Lecture notes: changing an antibody Fv against the SETD1B RRM domain

The target is the RRM domain of the human histone-lysine N-methyltransferase SETD1B.

Target sequence: DEFYVGPVPPKQVTFAKLNDNIRENFLRDMCKKYGEVEEVEILYNPKTKKHLGIAKVVFATVRGAKDAVQHLHSTSVMGNIIHVELDTK

Starting design, an antibody Fv made of a VH and a VL chain: VH: EVKLEESGGGLVQAGGSMKLSCVASGFTFSDYTMNWVRQSPEKGLEWVAEIHSEEFDYATHYAESVKGRFSISRDDSRSTVYLQMNNLRAEDTGIYYCTRFEPRRLSGLDYWGQGTSVTVSS VL: DIVLTQSPASLAVSPGQRATISCRPSESDSSSIYGALNWFQQKPGQPPKLLIYAASNLQSGVPARFTGSGSGTDFSLNIHPMEEDDIAMYFCQQAAFVPYTFGGGTKLEIK

This is the structural model for those sequences.
């Protein structure tokens, strides 16, 4: 807006070390417990289609994003201890 | 061929302690998350604890019913996982299985040992 | 915790016929296990043996007469044709989230 000079409040979360069997619907359902999910993107190698174990999730609210990080970071999901952190734009 | 062999079970008085061992062979033990699952007539199959590989900093998790009383550990050089059980209760009675977790195909707890029997007398 | 409700608790099936066992994750959690649903067979005095993993994949060494199906809210194990060697307890199990949980079991009998 006008002269906003701080960082945009984070509503995006990065997941890493994901089990490569995790798909977008799994992530959406896991995350919706913490708030409305606007966008889910799993990163794939464009040639091999290999799941890179990394995903980005955009929540409708900052609270939803923060809650997801608080509850999901370092938890065991499909046998992996996942990494979850807030992004900055 | 994957082989898991538990030992250390037996009879123990309530409030006592016991340590279970599971020796693994036929796979690269250090790459796998290891688990204990117990079985009783009253509660059926009940997951007890996991210990992850070095890749995940040997992270551990426990069923709520045993948290604070049981401790899982591993020695990768001996391909062995342990379960230290303290302050045992009658409801801890059952057959304790060692099993490995295979995440790559979502096979989960794919191979199990024969089990070792634990009886907690009151 | 994800609760897995198996039905029926006991089932008798004639040789050569079809046995069907159902597993339903608790409604609030059903979509979150997305195919991390396994089936085990257990005979007396033996540990559980993995039959089906990831809802529908046959474990190596398991006969093709075992099939798994379903998603989300309802999963099933099908045995066709039923043989005497199939008399056992059967359990479903979710492998998505700790604590891993098991169904209550289904006793399968001949006749």
């Amino acid at each position: 807006d006008e002269f906003y000079v701080g960082p945009v409040p984070p509503k995006q979360v990065t997941f890493a070390k994901l089990n490569d069997n995790i798909r977008e619907n799994f992530l959406r359902d896991m995350c919706k417990k913490y708030g409305e999910v606007e966008e889910v993107e799993i990163l794939y190698n464009p040639k091999t289609k290999k799941h890179l174990g990394i995903a980005k999730v955009v929540f409708a609210t900052v609270r939803g994003a923060k809650d997801a990080v608080q509850h999901l970071h370092s938890t065991s999901v499909m046998g992996n201890i996942i990494h979850v952190e807030l992004d900055t734009k | 061929e994957v082989k898991l062999e538990e030992s250390g079970g037996g009879l123990v008085q309530a409030g006592g302690s016991m340590k279970l061992s599971c020796v693994a062979s036929g796979f690269t033990f250090s790459d796998y998350t290891m688990n204990w699952v117990r079985q009783s007539p009253e509660k059926g199959l009940e997951w007890v604890a996991e210990i992850h590989s070095e890749e995940f900093d040997y992270a551990t998790h426990y069923a709520e019913s045993v948290k604070g009383r049981f401790s899982i550990s591993r020695d990768d050089s001996r391909s062995t996982v342990y379960l230290q059980m303290n302050n045992l209760r009658a409801e801890d009675t059952g057959i304790y299985y060692c099993t490995r977790f295979e995440p790559r195909r979502l096979s989960g707890l794919d191979y199990w040992g024969q089990g070792t029997s634990v009886t907690v007398s009151s | 915790d994800i609760v897995l409700t198996q039905s029926p608790a006991s089932l008798a099936v004639s040789p050569g016929q079809r046995a069907t066992i159902s597993c339903r994750p608790s409604e609030s959690d059903s979509s979150s296990i997305y195919g991390a649903l396994n089936w085990f067979q257990q005979k007396p005095g033996q540990p559980p043996k993995l039959l089906i993993y990831a809802a529908s994949n046959l474990q190596s060494g398991v006969p093709a007469r075992f099939t798994g199906s379903g998603s989300g809210t309802d999963f099933s194990l099908n045995i066709h044709p039923m043989e005497e060697d199939d008399i056992a307890m059967y359990f479903c199990q979710q492998a998505a989230f700790v604590p891993y949980t098991f169904g209550g079991g289904t006793k399968l009998e001949i006749k």

Both the structures and the outcomes described here were computed, not measured in a laboratory.

Step 1 changed VH His52 to Ser, in CDR-H2. The variant was superior by the score, so it became the baseline, the best design so far, on which the next step was built. (Residues are numbered sequentially along each chain shown, not by an antibody numbering scheme.) His52 had packed against the target's Ile81, while Ser52 only grazed it. Elsewhere, the side chain of VH His61 gained a hydrogen bond to the backbone of the target's Ser74. A plausible reading is that this new polar contact more than made up for the packing lost at position 52.

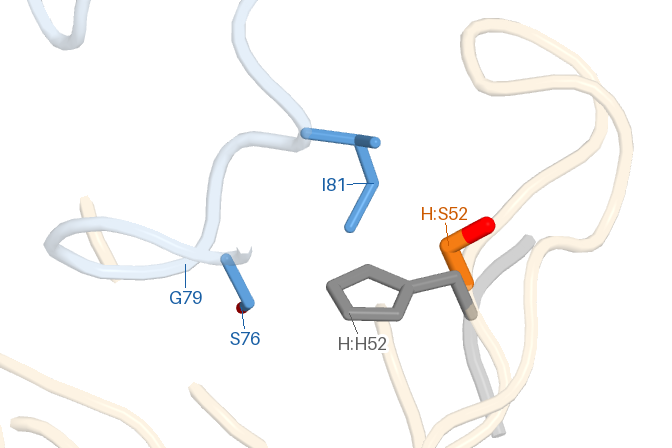
VH His52 to Ser, with the target's Ser76, Gly79 and Ile81. Here and below, any dashes link polar atoms that lie close in one sampled model; the discussion ignores those that don't recur across predictions.

Step 2 made two changes in VL: Ser31 to Asp in CDR-L1 and Phe97 to Gly in CDR-L3. Together they were far inferior by the score, and the baseline stayed as it was. Ser31 had hydrogen-bonded to the target's Asp29. Asp31 instead formed a salt bridge with the target's Lys32, but it also put a second negative charge close to Asp29. Phe97 had packed on the target's Phe26, Met30 and Val77, and Gly97, with no side chain, made only slight contact with Ser76 and Val77. The loss of that aromatic packing probably hurt, though the pair alone could not show how much each change contributed.

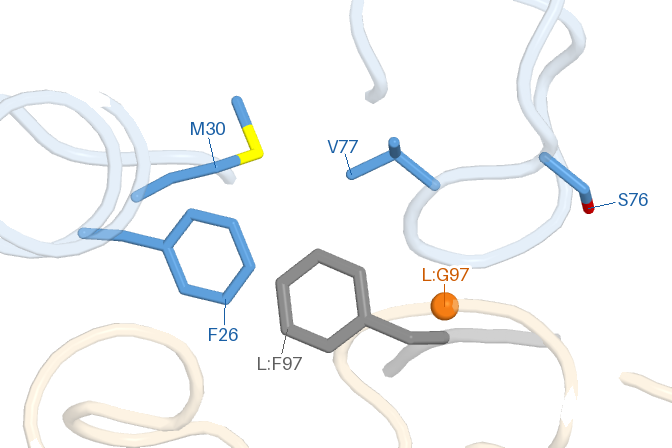
VL Phe97 to Gly, with the target's Phe26, Met30, Ser76 and Val77.

Step 3 changed VL Tyr100 to Lys, in CDR-L3. This single change was inferior by the score and was not kept. Tyr100 had made only light contact with the target's Ser76 and Gly79, and Lys100 had no lasting contact with the target at all. The likely reason is that a flexible, charged chain was a poor substitute for an aromatic ring beside these small, uncharged residues.

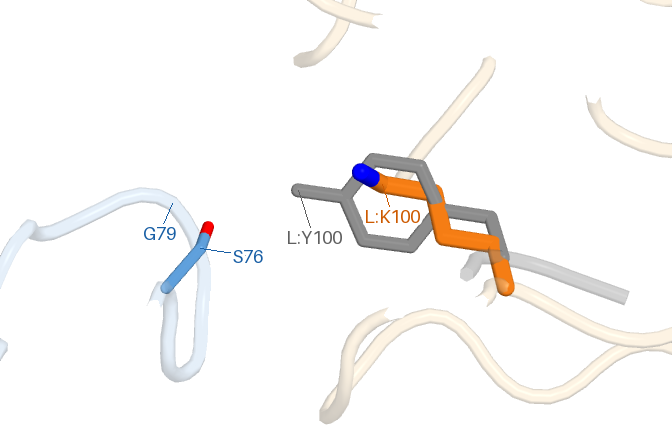
VL Tyr100 to Lys, with the target's Ser76 and Gly79.

Step 4 combined VH Phe56 to Met, in CDR-H2, with VL Tyr34 to Ser, in CDR-L1. The result was far inferior by the score, and the baseline was unchanged. Phe56 had packed on the target's Lys17, Asn80 and Ile81, and Met56 touched the same three residues. Tyr34 had no lasting contact in the baseline model, and neither did Ser34. The contacts therefore do not explain so large a drop, and the two changes cannot be separated.

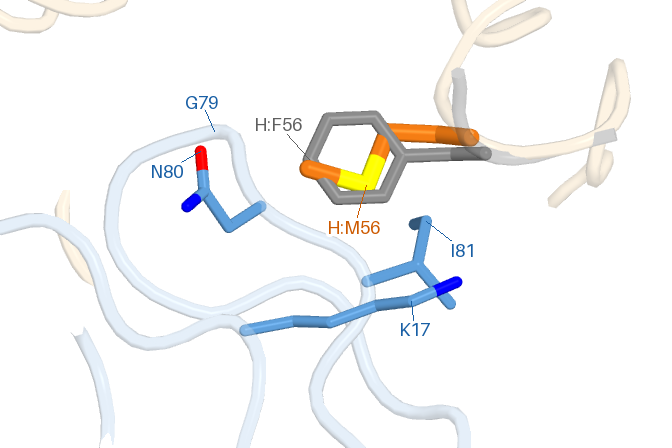
VH Phe56 to Met, with the target's Lys17, Gly79, Asn80 and Ile81.

Step 5 returned to VH Phe56, this time changing it to Asp, together with VH Arg105 to Tyr in CDR-H3. The pair was inferior by the score and was set aside. Asp56 formed a salt bridge with the target's Lys17 and still packed on Ile81, but the contact with Asn80 was gone. Tyr105 brushed the target's Asn21, where Arg105 had made no lasting contact. VH Arg104 lost its backbone hydrogen bond to that same Asn21, while VL Tyr34 gained contacts with the target's Asn25, Phe26 and Asp29. One possible reason for the net loss is that a single charge pair did not repay the loss of a large aromatic side chain at position 56.

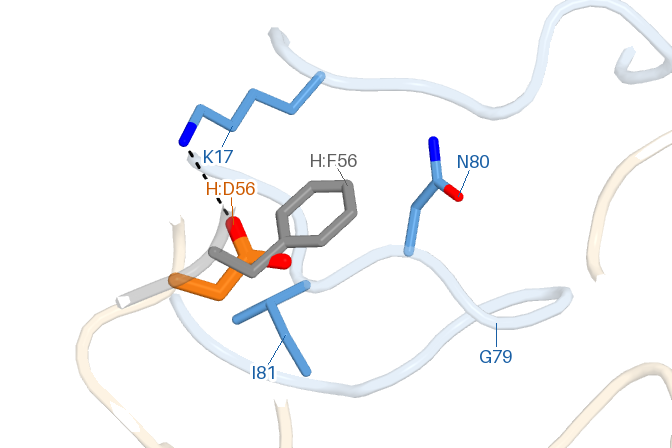
VH Phe56 to Asp, with the target's Lys17, Gly79, Asn80 and Ile81.

Step 6 made two changes in CDR-L3: VL Phe97 to Lys and VL Tyr100 to Trp. The variant was far inferior by the score, and the baseline stood. Phe97 had been packed among the target's Phe26, Met30 and Val77, and Tyr100 had lightly touched Ser76 and Gly79. The prediction did not settle on a reliable placement for the variant, so its new contacts cannot be read. Putting a positive charge where an aromatic ring had met a largely hydrophobic patch is a likely source of trouble, but the effect of Trp100 remains unknown.

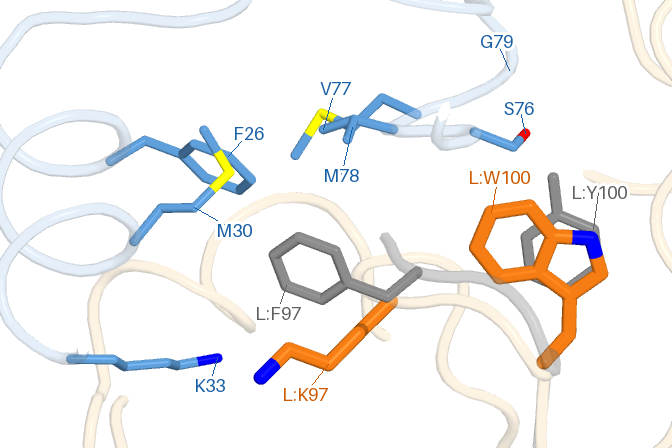
VL Phe97 to Lys and Tyr100 to Trp, with the variant laid onto the earlier design's pose and the target's Phe26, Met30, Lys33, Ser76, Val77, Met78 and Gly79.

Step 7 changed VL Asp29 to Gly and VL Gly35 to Tyr, both in CDR-L1. The pair was superior by the score and became the new baseline. Neither original residue had made a lasting contact. Gly29 now lightly touched the target's own Asp29, while Tyr35 still had no steady partner. The neighbors changed more: VL Glu27 formed a salt bridge with the target's Lys33, and VL Ser30 hydrogen-bonded to the target's Asp29 through both its backbone and its side chain. VL Ser31 lost its hydrogen bond to that residue. Removing a negative charge from a loop that lies near an acidic target residue may have helped, but the share due to Tyr35 is unknown.

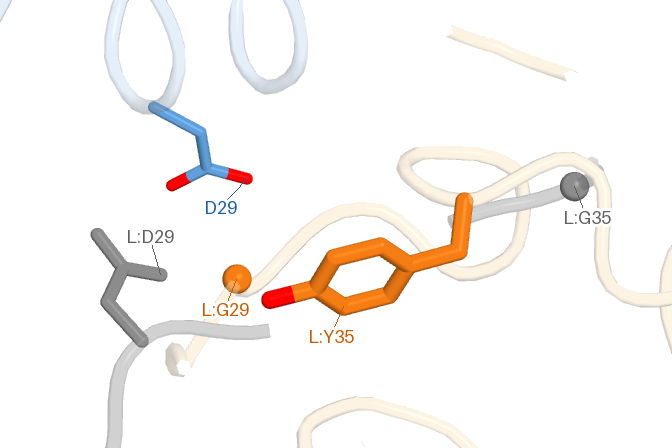
VL Asp29 to Gly and Gly35 to Tyr, with the old binder laid onto the new pose and the target's Asp29.

Step 8 changed VH Arg104 to Ser, in CDR-H3. By the score the variant was level with the baseline, which was kept. Arg104 had used its backbone to hydrogen-bond to the target's Asn21, and Ser104 did the same. Because the contact came from the backbone, the identity of the side chain probably mattered little.

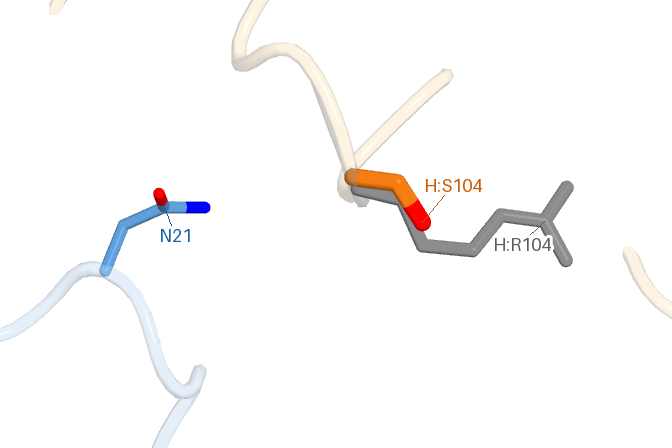
VH Arg104 to Ser, with the target's Asn21.

Step 9 changed VL Ser31 to Asp, this time on its own. It too came out level by the score, and the baseline kept Ser31. In the current baseline, Ser31 packed on the target's Asn25 and Phe26 and made a backbone hydrogen bond to Asp29. Asp31 kept all of this and added a side-chain hydrogen bond to the backbone of Phe26, while VL Ala96 lost its packing on Met78. The gain and the loss may have roughly cancelled. The result also suggests, though on a different baseline, that Phe97 to Gly did most of the damage in step 2.

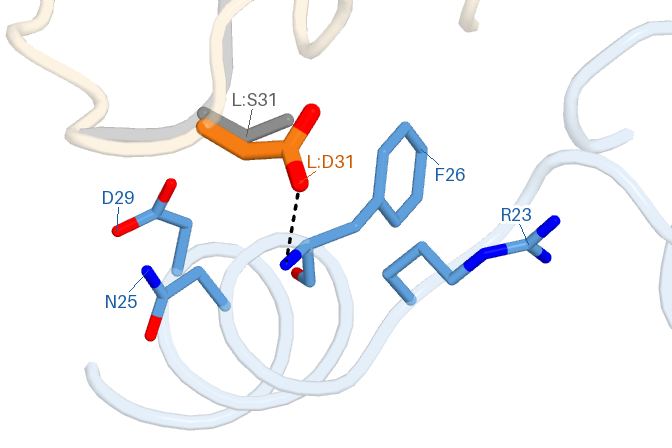
VL Ser31 to Asp, with the target's Arg23, Asn25, Phe26 and Asp29.

Step 10 paired VH Phe101 to Arg, in CDR-H3, with VL Ala95 to Ser, in CDR-L3. The variant was far inferior by the score and was dropped. Phe101 had packed on the target's Met78 and Gly79, and Arg101 still did. Ser95, like Ala95, made only marginal contact there. Around them, the backbone hydrogen bonds of CDR-H3 shifted: VH Pro103 lost its bond to Asn19 and VH Arg104 its bond to Asn21, while Arg104 now reached Asn80 and VH Arg105 reached Asn19. VL Ala96 also lost its packing on Met78. A charged chain was probably less at home than an aromatic ring against Met78, although Ser95 came with it.

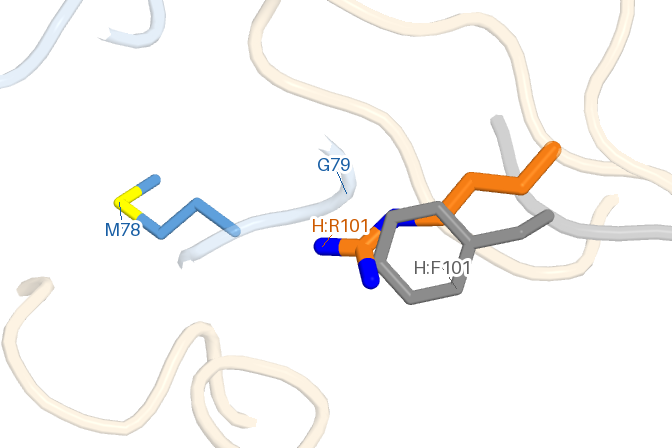
VH Phe101 to Arg, with the target's Met78 and Gly79.

Step 11 changed VL Tyr34 to Arg and VL Phe97 to Leu. Together they were far inferior by the score, and the baseline did not move. Tyr34 now packed on the target's Phe26, Asp29 and Met30, whereas Arg34 only skimmed Asn25. Leu97 kept Val77 but lost Phe26 and Met30. The salt bridge from VL Glu27 to Lys33 and the backbone hydrogen bond from VL Ser30 to Asp29 disappeared as well. Leu is hydrophobic but smaller than Phe, so it probably could not cover the same patch.

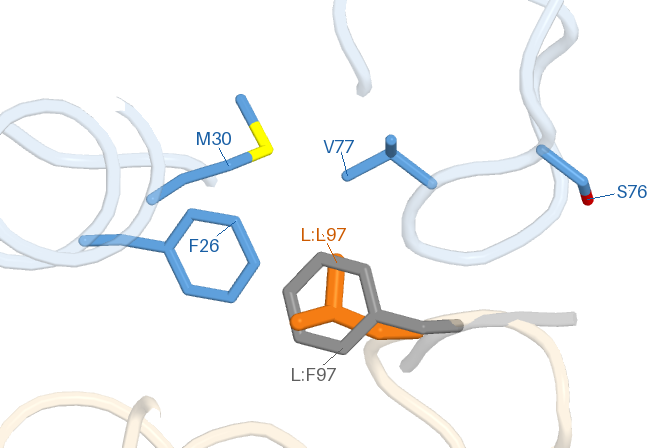
VL Phe97 to Leu, with the target's Phe26, Met30, Ser76 and Val77.

Step 12 combined VH Phe56 to Leu with VL Tyr34 to Pro. The pair was inferior by the score and was not carried forward. Leu56 held on to Ile81 but lost Lys17 and Asn80, and Pro34 lost all of Tyr34's contacts. CDR-L1 rearranged in partial compensation: VL Ser31 packed on the target's Asp29, and the side chain of VL Tyr35 hydrogen-bonded to Asn25 and to the backbone of Arg23. The side-chain hydrogen bond of VL Ser30 to Asp29 and the packing of VL Ala96 on Met78 were lost. The smaller side chain at VH 56 may have cost useful packing, but the two changes were not tested apart.

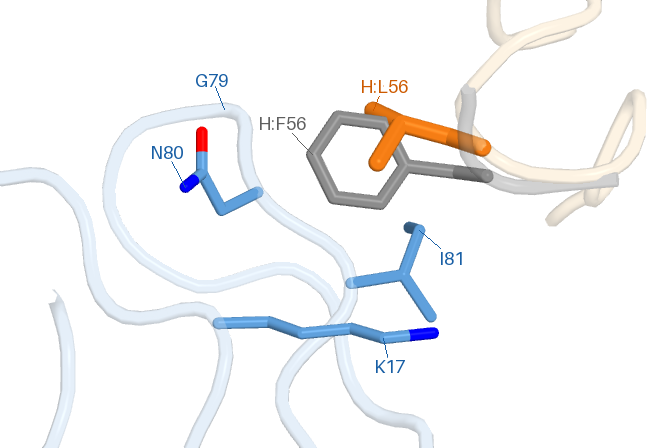
VH Phe56 to Leu, with the target's Lys17, Gly79, Asn80 and Ile81.

Step 13 changed VH Phe101 to Tyr and VL Tyr34 to Met. This pair was superior by the score and became the baseline. Tyr101 packed on the target's Met78 and Gly79 just as Phe101 had. Met34 made no lasting contact, and CDR-L1 showed the same gains and losses as in step 12, including the new hydrogen bonds from VL Tyr35. Tyr101 kept the aromatic ring and added a polar group, which may have suited this site, but the benefit cannot be assigned to either change.

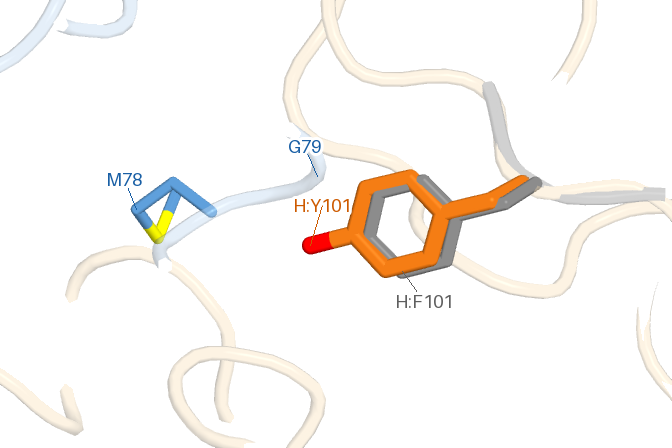
VH Phe101 to Tyr, with the target's Met78 and Gly79.

Step 14 changed two residues in CDR-H3: VH Tyr101 to Arg and VH Arg104 to Leu. The variant was far inferior by the score, and the baseline held. Arg101 still packed on Met78 and Gly79, but the backbone hydrogen bond at position 104 moved from the target's Asn21 to Asn80. VH His61 exchanged its hydrogen bond to the backbone of Ser74 for packing on Ser76, VL Tyr35 lost its bond to the backbone of Arg23, and VL Val98 lost its packing on Ser76. Losing the aromatic ring at position 101 is a likely contributor, with the part played by Leu104 unresolved.

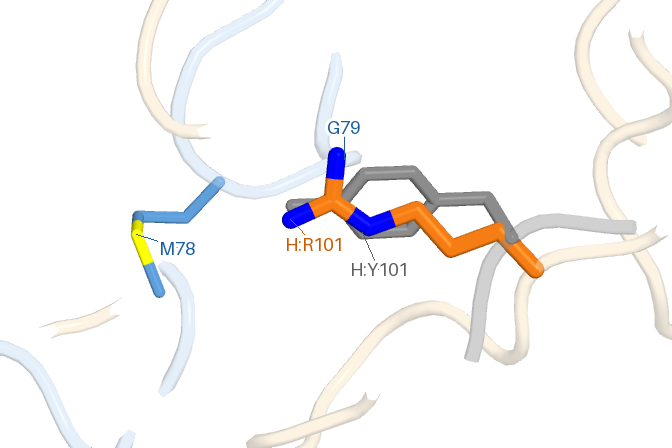
VH Tyr101 to Arg, with the target's Met78 and Gly79.

Step 15 changed VH Arg104 to Lys. It was level with the baseline by the score and was not adopted. Lys104 kept the backbone hydrogen bond to the target's Asn21, which again suggests that the side chain here had little influence.

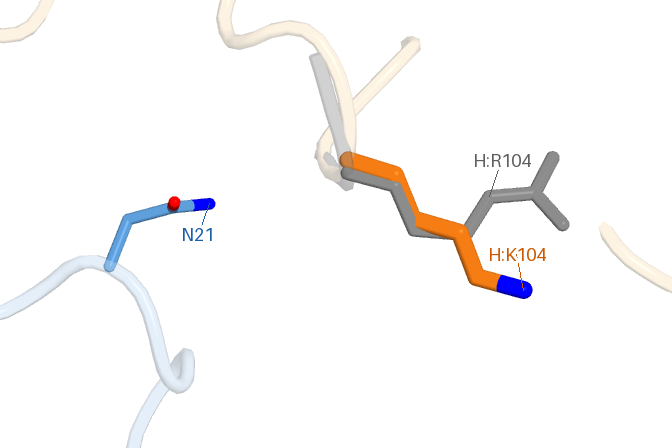
VH Arg104 to Lys, with the target's Asn21.

The best design overall was therefore the one from step 13, far superior to the starting design by the score. It carried VH His52 to Ser and Phe101 to Tyr, and VL Asp29 to Gly, Tyr34 to Met and Gly35 to Tyr.

Best design: VH: EVKLEESGGGLVQAGGSMKLSCVASGFTFSDYTMNWVRQSPEKGLEWVAEISSEEFDYATHYAESVKGRFSISRDDSRSTVYLQMNNLRAEDTGIYYCTRYEPRRLSGLDYWGQGTSVTVSS VL: DIVLTQSPASLAVSPGQRATISCRPSESGSSSIMYALNWFQQKPGQPPKLLIYAASNLQSGVPARFTGSGSGTDFSLNIHPMEEDDIAMYFCQQAAFVPYTFGGGTKLEIK

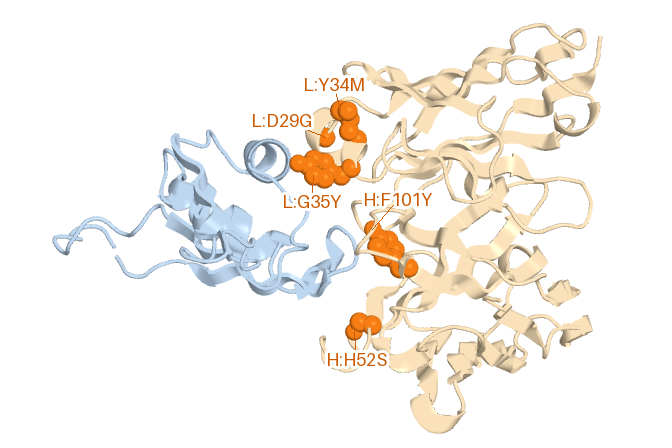
The whole final complex, with the target in pale blue, the binder in pale orange and the side chains that differ from the start as orange spheres.

What, then, does this target want from a binder? The predictions favor a large aromatic residue at VL 97, set against the target's Phe26, Met30 and Val77. Gly, Lys and Leu there all came with far inferior results, though always beside a second change. They also favor Phe at VH 56, over Lys17, Asn80 and Ile81: Met, Asp and Leu each appeared in a losing pair. At VH 101, against Met78 and Gly79, an aromatic residue looks best, and Arg is best avoided, since it appeared in two far inferior pairs. Tyr at VL 100 is worth keeping, as Lys alone was enough to lower the predicted ranking.

Other positions leave more freedom. At VH 52, a small Ser was preferred to His. At VH 104, Arg, Ser and Lys were equivalent, provided the backbone still reached Asn21. In CDR-L1, Gly at 29 and Tyr at 35 are favored as a pair, and Ser or Asp served equally at 31. VL 34 remains open: Met was part of a superior pair, while Ser, Arg and Pro were each part of inferior ones. The general caution is to avoid trading aromatic packing for charge at VL 97 and VH 101, and not to expect a new salt bridge, like the one at VH 56, to pay for lost packing.